User: How does this 63-residue minibinder sit on its target, the antitoxin SocA-like Panacea domain-containing protein from Corynebacterium diphtheriae?

Target: MISIHDVAARVLELHPSCDKMKLYKLCYFSQGWHLAWTGRPLFNEELQAWKYGAVSPTLRQASELRADDDRRVTQIWSGDSSQLTDYERSVVDTVVSFYGDLGSFHLSDLSHGFAWSTVRGDLPPDASCSDVIPHSLIRREFVENAWGEAPTPNAPERLPSMALDSLEQAADDVAAENAETLRLLAFI

Starting binder: SLREFLEELVEDVRAEKKSHPDIDEDALRDVTAYHLVKVFKNAGVKMSAEEIEEMADQIIEKL

Backbone model:
Amino acid sequence: MISIHDVAARVLELHPSCDKMKLYKLCYFSQGWHLAWTGRPLFNEELQAWKYGAVSPTLRQASELRADDDRRVTQIWSGDSSQLTDYERSVVDTVVSFYGDLGSFHLSDLSHGFAWSTVRGDLPPDASCSDVIPHSLIRREFVENAWGEAPTPNAPERLPSMALDSLEQAADDVAAENAETLRLLAFI
Amino acid sequence: SLREFLEELVEDVRAEKKSHPDIDEDALRDVTAYHLVKVFKNAGVKMSAEEIEEMADQIIEKL
Repeated sequence: MISIHDVAARVLELHPSCDKMKLYKLCYFSQGWHLAWTGRPLFNEELQAWKYGAVSPTLRQASELRADDDRRVTQIWSGDSSQLTDYERSVVDTVVSFYGDLGSFHLSDLSHGFAWSTVRGDLPPDASCSDVIPHSLIRREFVENAWGEAPTPNAPERLPSMALDSLEQAADDVAAENAETLRLLAFI
Repeated sequence: SLREFLEELVEDVRAEKKSHPDIDEDALRDVTAYHLVKVFKNAGVKMSAEEIEEMADQIIEKL
């Protein structure tokens, strides 16, 4: 299992000298979309419901080591982007491509979604909170984001959609195809 | 065709379950629902959340 620090290292390769808040939120979105696309976490480090959004305490601490200034980060020394598989890298790259040009406070507002708010419950907006956001809530939030009207990133290509042409050539029963299609579309 | 897209989705979900047999069933259902939404949106078909959830349940039953 890769670490959130390995993910952060990849983010910084794509978006050098990143605002710390942007780094945290791109890691959150990488986890959220990986959960929605695969059902499995990208990393196992806890994300906590801090007042500014979902944050990993260990990543925050790492981002402050050898920092160039108080708000920016150029490297996560405990991370190694070569640990990502090709698929994991494509997830991070897709997320950074989609969200990377948004401002850090805009990304923070986007990360105050269903999972974060459920964990905080009735806490005042400025209250400190270190409660863990469960993977199941994060997954559900990002699945539901795909149902909405706002644009969202597309999952990276997966095996084996190439078999589609073969199935079309073998399919000979137009009546069964139409009946099954109508049944699925009718949702009864 | 839409049937062919749905059959491919069933095979993709089946392959994911084989690759990760420890995956939680609620997680697999959520992943299935996600891909259904993208298929129908790409086809220009409007679907309610209830319709997507019912179809995801039917796909999971076929695994």

Model: The structures and binding effects here are all computed, not measured. The second of the binder's three helices supplies much of the interface: its Ala27 rests against target Gly39 and Arg139, its Asp30 pairs with target Arg139 and Arg140, and its Tyr34 hydrogen-bonds to target Trp37. Helix 1 reaches target Arg40 and Arg158 through Glu16, while helix 3 sets Ala49 and Glu53 against target Trp147.

User: Would A33I in the binder be a gain or a loss for binding?

Model: Neither one, by prediction. Ala33 in helix 2 grazes target Trp147, whereas isoleucine leans on target Val143. The added hydrophobic contact brings no clear benefit, so the parent sequence stays.

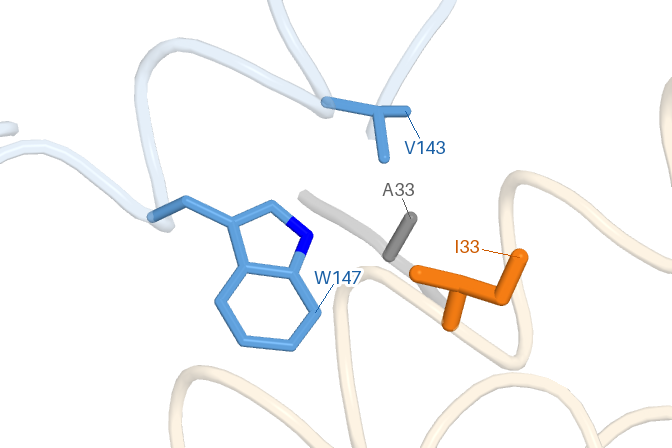
A33I near target Val143 and Trp147, with the old side chain gray, the new one orange and target residues blue. The close-ups each come from a single predicted structure, whose polar contacts are dashed; the text counts only contacts that most of the models share.

User: What's the verdict on E4Y, L6F and K41T together?

Model: Neutral, with predicted binding about unchanged. Position 4 in helix 1 has no lasting contact either way. As the pose shifts, Phe6 loses leucine's contact with target Leu184, and Thr41 in helix 2 loses lysine's hydrogen bonds to the target backbone. The contacts don't explain why these losses are tolerated. The mutant isn't kept.

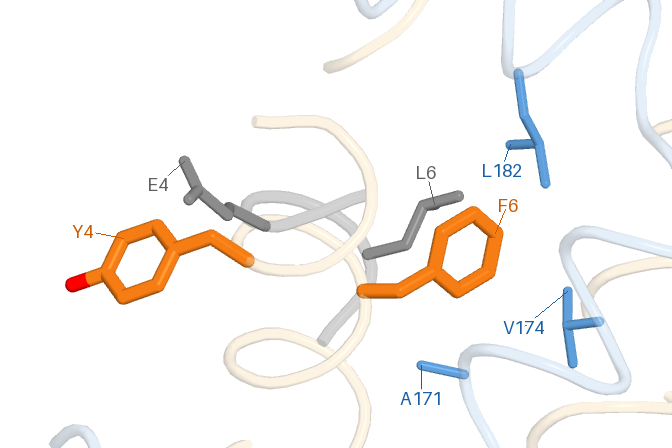
L6F and E4Y near target Ala171, Val174 and Leu182, with the old binder overlaid on the new pose.

User: Is a mutant with D30E, E51M and Q58M expected to keep, gain or lose binding?

Model: Likely to lose binding. Both methionines give idle helix 3 positions contacts around target Leu182. However, Glu30 retains only the salt bridge to target Arg139, and binder Glu16 and Glu53 lose theirs to target Arg40 and Arg140, respectively. Lost charge pairing may outweigh the new packing.

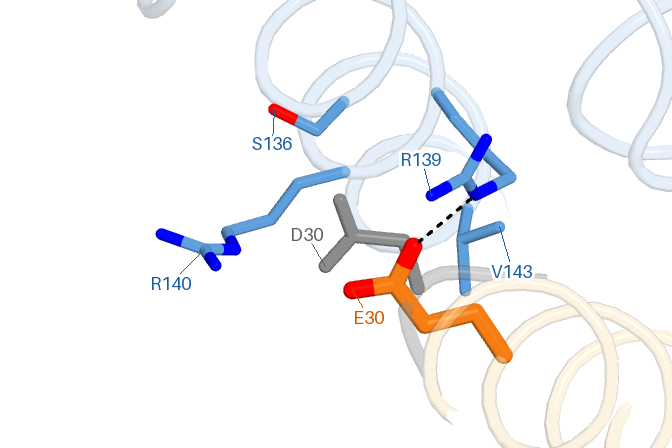
D30E beside target Ser136, Arg139, Arg140 and Val143.

User: Should I expect E53F to leave binding intact, or change it?

Model: Expect a change for the worse. Glu53 pairs with target Arg140 and touches Trp147. Phenylalanine lies against target Arg140 and Val143 but cannot balance the charge, and binder Arg29 now sits near that arginine, probably adding repulsion.

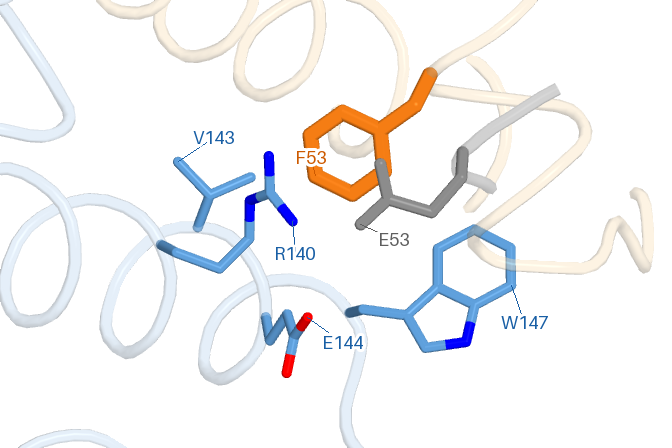
E53F among target Arg140, Val143, Glu144 and Trp147.

User: Before I order R3S, V31I and K46Q, does that combination hurt binding?

Model: No, it's predicted to be essentially neutral. Ser3 gives up a glancing contact with target Ala171, and loop position 46 remains unengaged. In helix 2, Val31 touches target Trp37 and Thr38, while isoleucine keeps only the latter. The parent sequence stands.

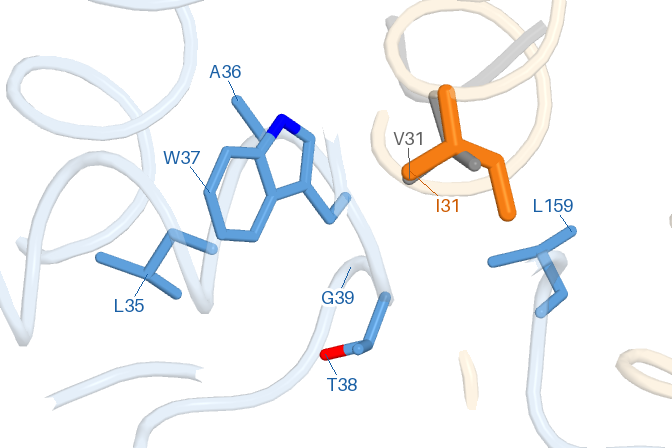
V31I near target Trp37, Thr38 and Gly39, with the old binder overlaid on the new pose.

User: Would E7Q, D26E and D30S be a gain or a loss?

Model: A large predicted loss. Binder Glu7 and Asp26 only brush the target, whereas Asp30 pairs with its Arg139 and Arg140. Removing that charge is a plausible cause, but the mutations come together, and the mutant has no reliable pose to inspect.

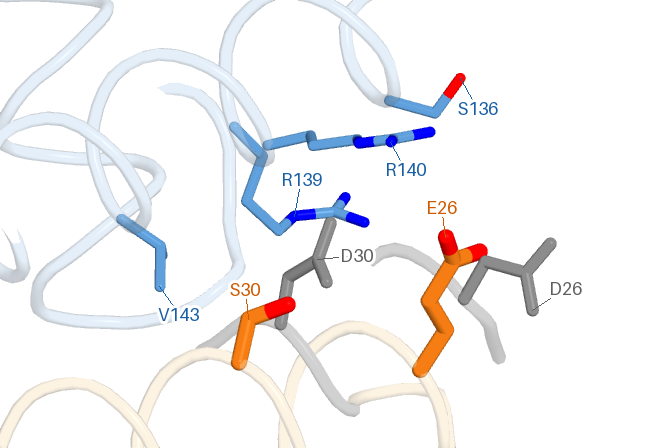
D30S and D26E beside target Ser136, Arg139, Arg140 and Val143.

User: What's the verdict on A49L?

Model: Very favourable: predicted binding improves greatly. Alanine touches only target Trp147, while leucine also reaches Glu144, probably filling the space beside the indole ring better. The backbone of binder Met47 gains a hydrogen bond to that same tryptophan. This mutant becomes the parent sequence.

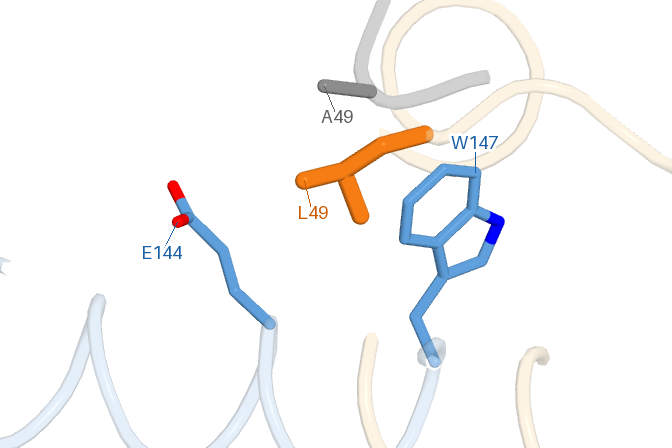
A49L beside target Glu144 and Trp147.

User: Is a mutant with D12S, L49K and E61D expected to keep, gain or lose binding?

Model: Likely to lose binding. Lys49 still touches target Trp147 and pairs with Glu144, but it brings positive charge near target Arg140, and binder Met47 loses its backbone hydrogen bond. Those costs may explain the result, although position 12 in helix 1 also trades target Met162 for Leu159. Position 61 remains unengaged.

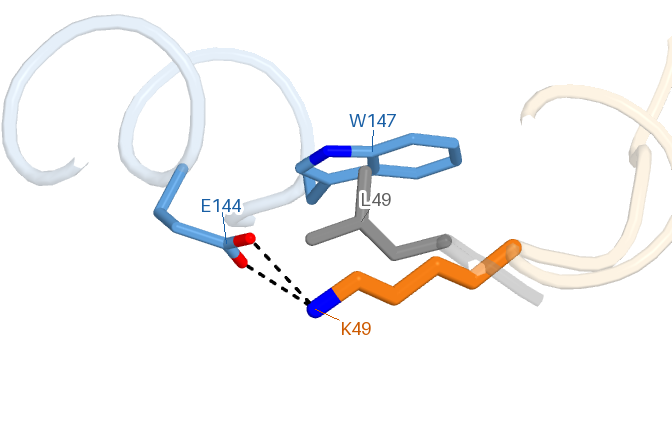
L49K beside target Glu144 and Trp147.

User: Should I expect I23F, A33V and V37I to leave binding intact, or change it?

Model: Expect it to stay intact. Loop residue 23 adds target Arg40 to its contact with target Gly39, and Val33 and Ile37 in helix 2 settle against target Val143. The pose shifts, though, and contacts with target Leu167, Val174 and Leu185 are lost, perhaps cancelling the gains. The parent sequence stays.

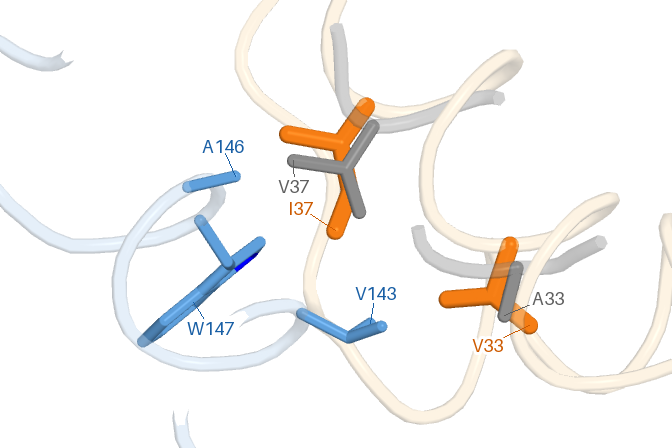
V37I and A33V near target Val143, Ala146 and Trp147, with the old binder overlaid on the new pose.

User: Before I put A27D on the order sheet, does it hurt binding?

Model: Yes, predicted binding suffers badly, and no dependable pose emerges. An acid near target Arg139 sounds attractive, but Ala27 also lies against target Gly39. There may be too little room for a larger group that needs to stay hydrated.

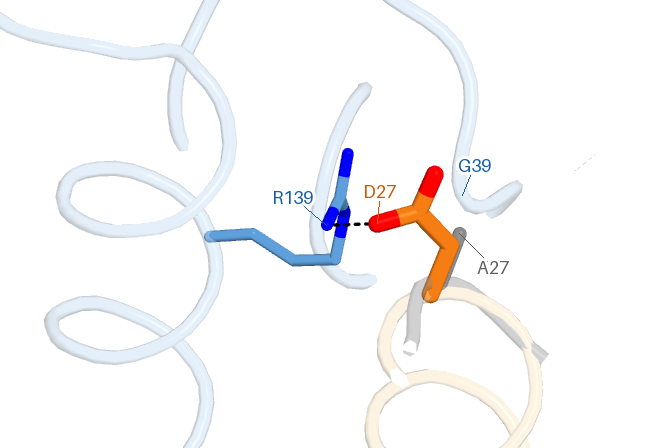
A27D beside target Gly39 and Arg139.

User: Would A15Q be a gain or a loss?

Model: Neither one, as modelled. This helix 1 position makes no lasting target contact with either side chain, which probably explains its tolerance. The mutation isn't carried forward.

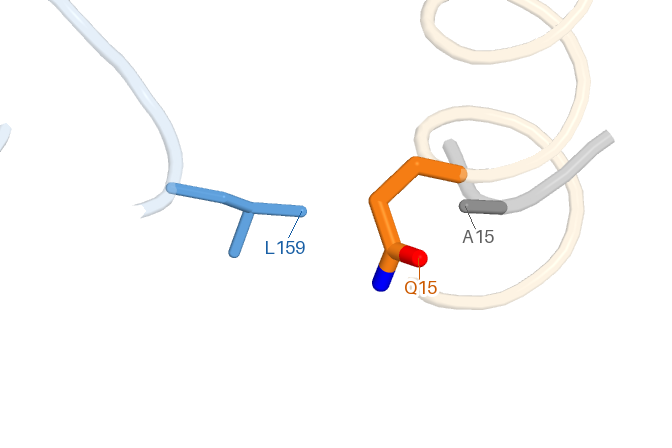
A15Q near target Leu159, with the old binder overlaid on the new pose.

User: What's the verdict on D30P?

Model: Unfavourable, with far weaker predicted binding and no trustworthy pose. Proline removes the salt bridge to target Arg139 and, lacking a backbone amide hydrogen, may also distort helix 2.

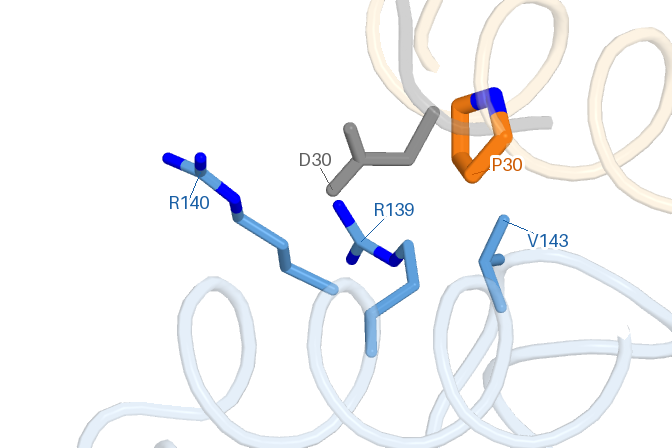
D30P beside target Arg139, Arg140 and Val143.

User: Is a mutant with L9D, V13L and I59V expected to keep, gain or lose binding?

Model: Likely to lose a great deal. Asp9 in helix 1 gives up leucine's packing against target Met162, and Val59 in helix 3 leaves target Leu185 and merely grazes Val174. Position 13 remains unengaged, and the pose shifts. Lost hydrophobic packing is a reasonable explanation, though no single mutation can be blamed.

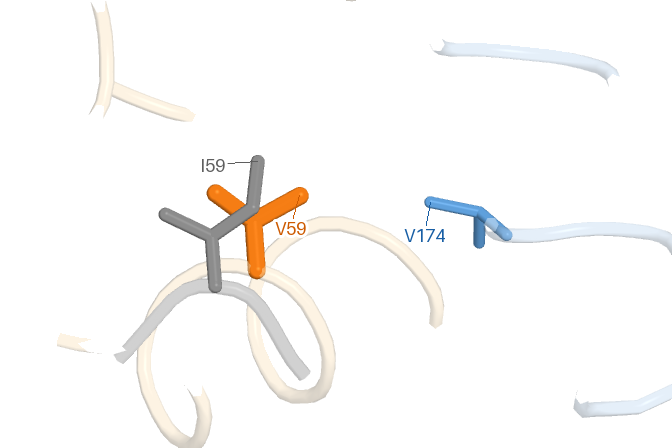
I59V near target Val174, with the old binder overlaid on the new pose.

User: Should I expect A27Y to leave binding intact, or change it?

Model: Expect a change, much for the worse, with no reliable placement of the binder. Both tyrosine and aspartate fare badly here, suggesting that the spot against target Gly39 and Arg139 suits something as small as alanine.

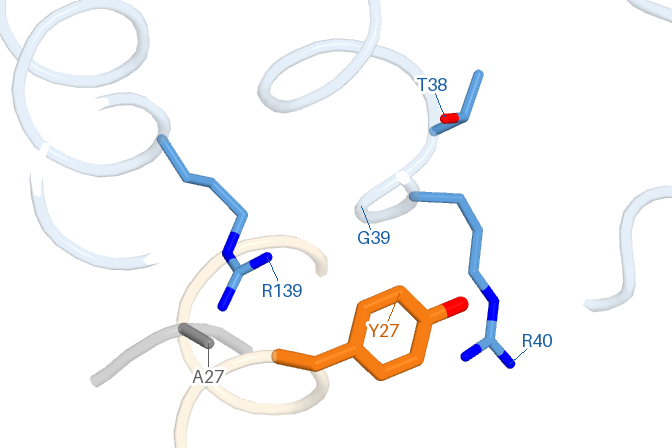
A27Y among target Thr38, Gly39, Arg40 and Arg139.

User: Before I order D26E, V37I and M47K, does that combination hurt binding?

Model: No, it's actually predicted to help. The mutated positions keep their contacts: Glu26 brushes target Arg139, Ile37 rests on target Ala146 and Trp147, and loop residue Lys47 retains the backbone bond to that tryptophan. Elsewhere, binder Glu16 regains a salt bridge to target Arg158, and binder Val39 reaches target Ala170. A subtly better fit may be responsible, but no mutation can be credited alone. All three enter the parent sequence.

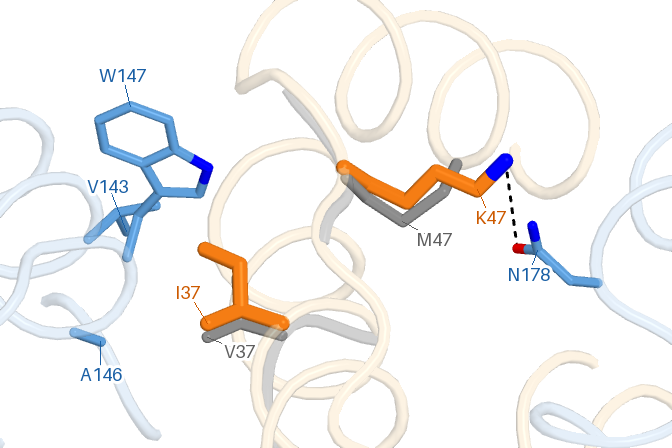
V37I and M47K near target Val143, Ala146, Trp147 and Asn178.

User: Would K41F be a gain or a loss?

Model: A predicted loss. Lys41 hydrogen-bonds to the backbone of target Ala146 and Gly148, while phenylalanine finds no lasting contact. The earlier mutant containing K41T tolerates losing those bonds, so the ring's bulk or the different context may matter too.

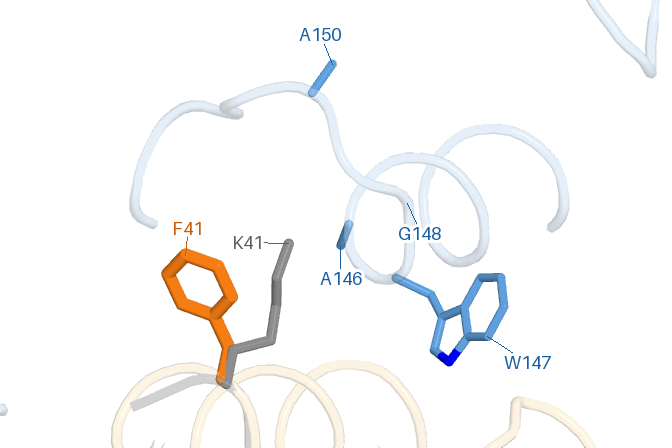
K41F near target Ala146, Trp147, Gly148 and Ala150.

User: What's the verdict on E16D, F40Y and I60V?

Model: Unfavourable, with weaker predicted binding. Asp16 keeps the charge but loses the salt bridges to target Arg40 and Arg158, probably because it is shorter. Tyr40 in helix 2 stays against target Val174 and swaps packing on Thr181 for a hydrogen bond, while position 60 remains unengaged. The lost bridges are a plausible cause, though not an isolated one.

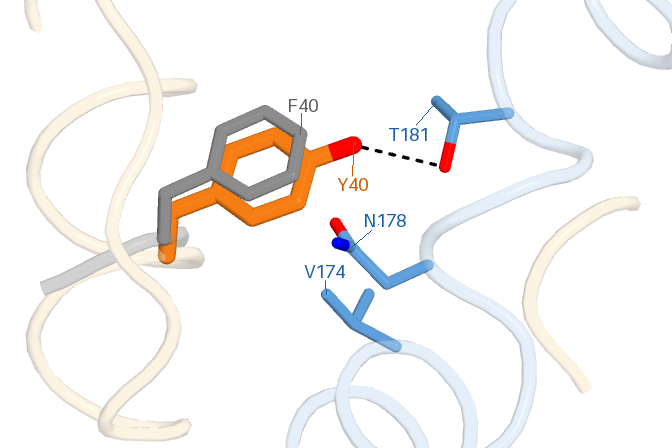
F40Y near target Val174, Asn178 and Thr181.

User: Which design comes out best?

Model: The one carrying D26E, V37I, M47K and A49L. It is predicted to bind far better than the start, with a confidently modelled interface.

Final binder: SLREFLEELVEDVRAEKKSHPDIDEEALRDVTAYHLIKVFKNAGVKKSLEEIEEMADQIIEKL

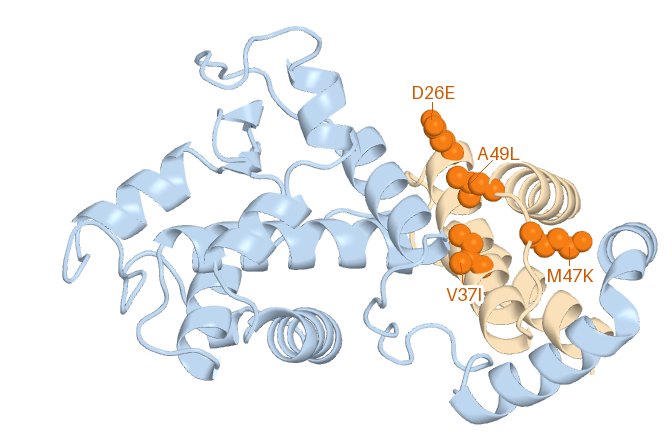
The final complex, with the target pale blue, the binder pale orange and side chains that differ from the start as orange spheres.

User: What does this target want from a binder?

Model: The predictions favour hydrophobic packing around target Trp147, most clearly from leucine at binder position 49, alongside valine or isoleucine at 37. They favour acids of suitable reach facing the target's arginines: aspartate at 30 and glutamate at 16 and 53. Binder position 27 does best small, as alanine, and 41 prefers lysine to phenylalanine.

Binder Tyr34 stays against target Trp37, while binder Phe40, Met55 and Ile59 cover the target helix from Val174 to Leu185, though their individual contributions are untested. The predictions argue against bulk or charge at 27, proline at 30, positive charge near target Arg140, and trading salt bridges for extra hydrophobic contact.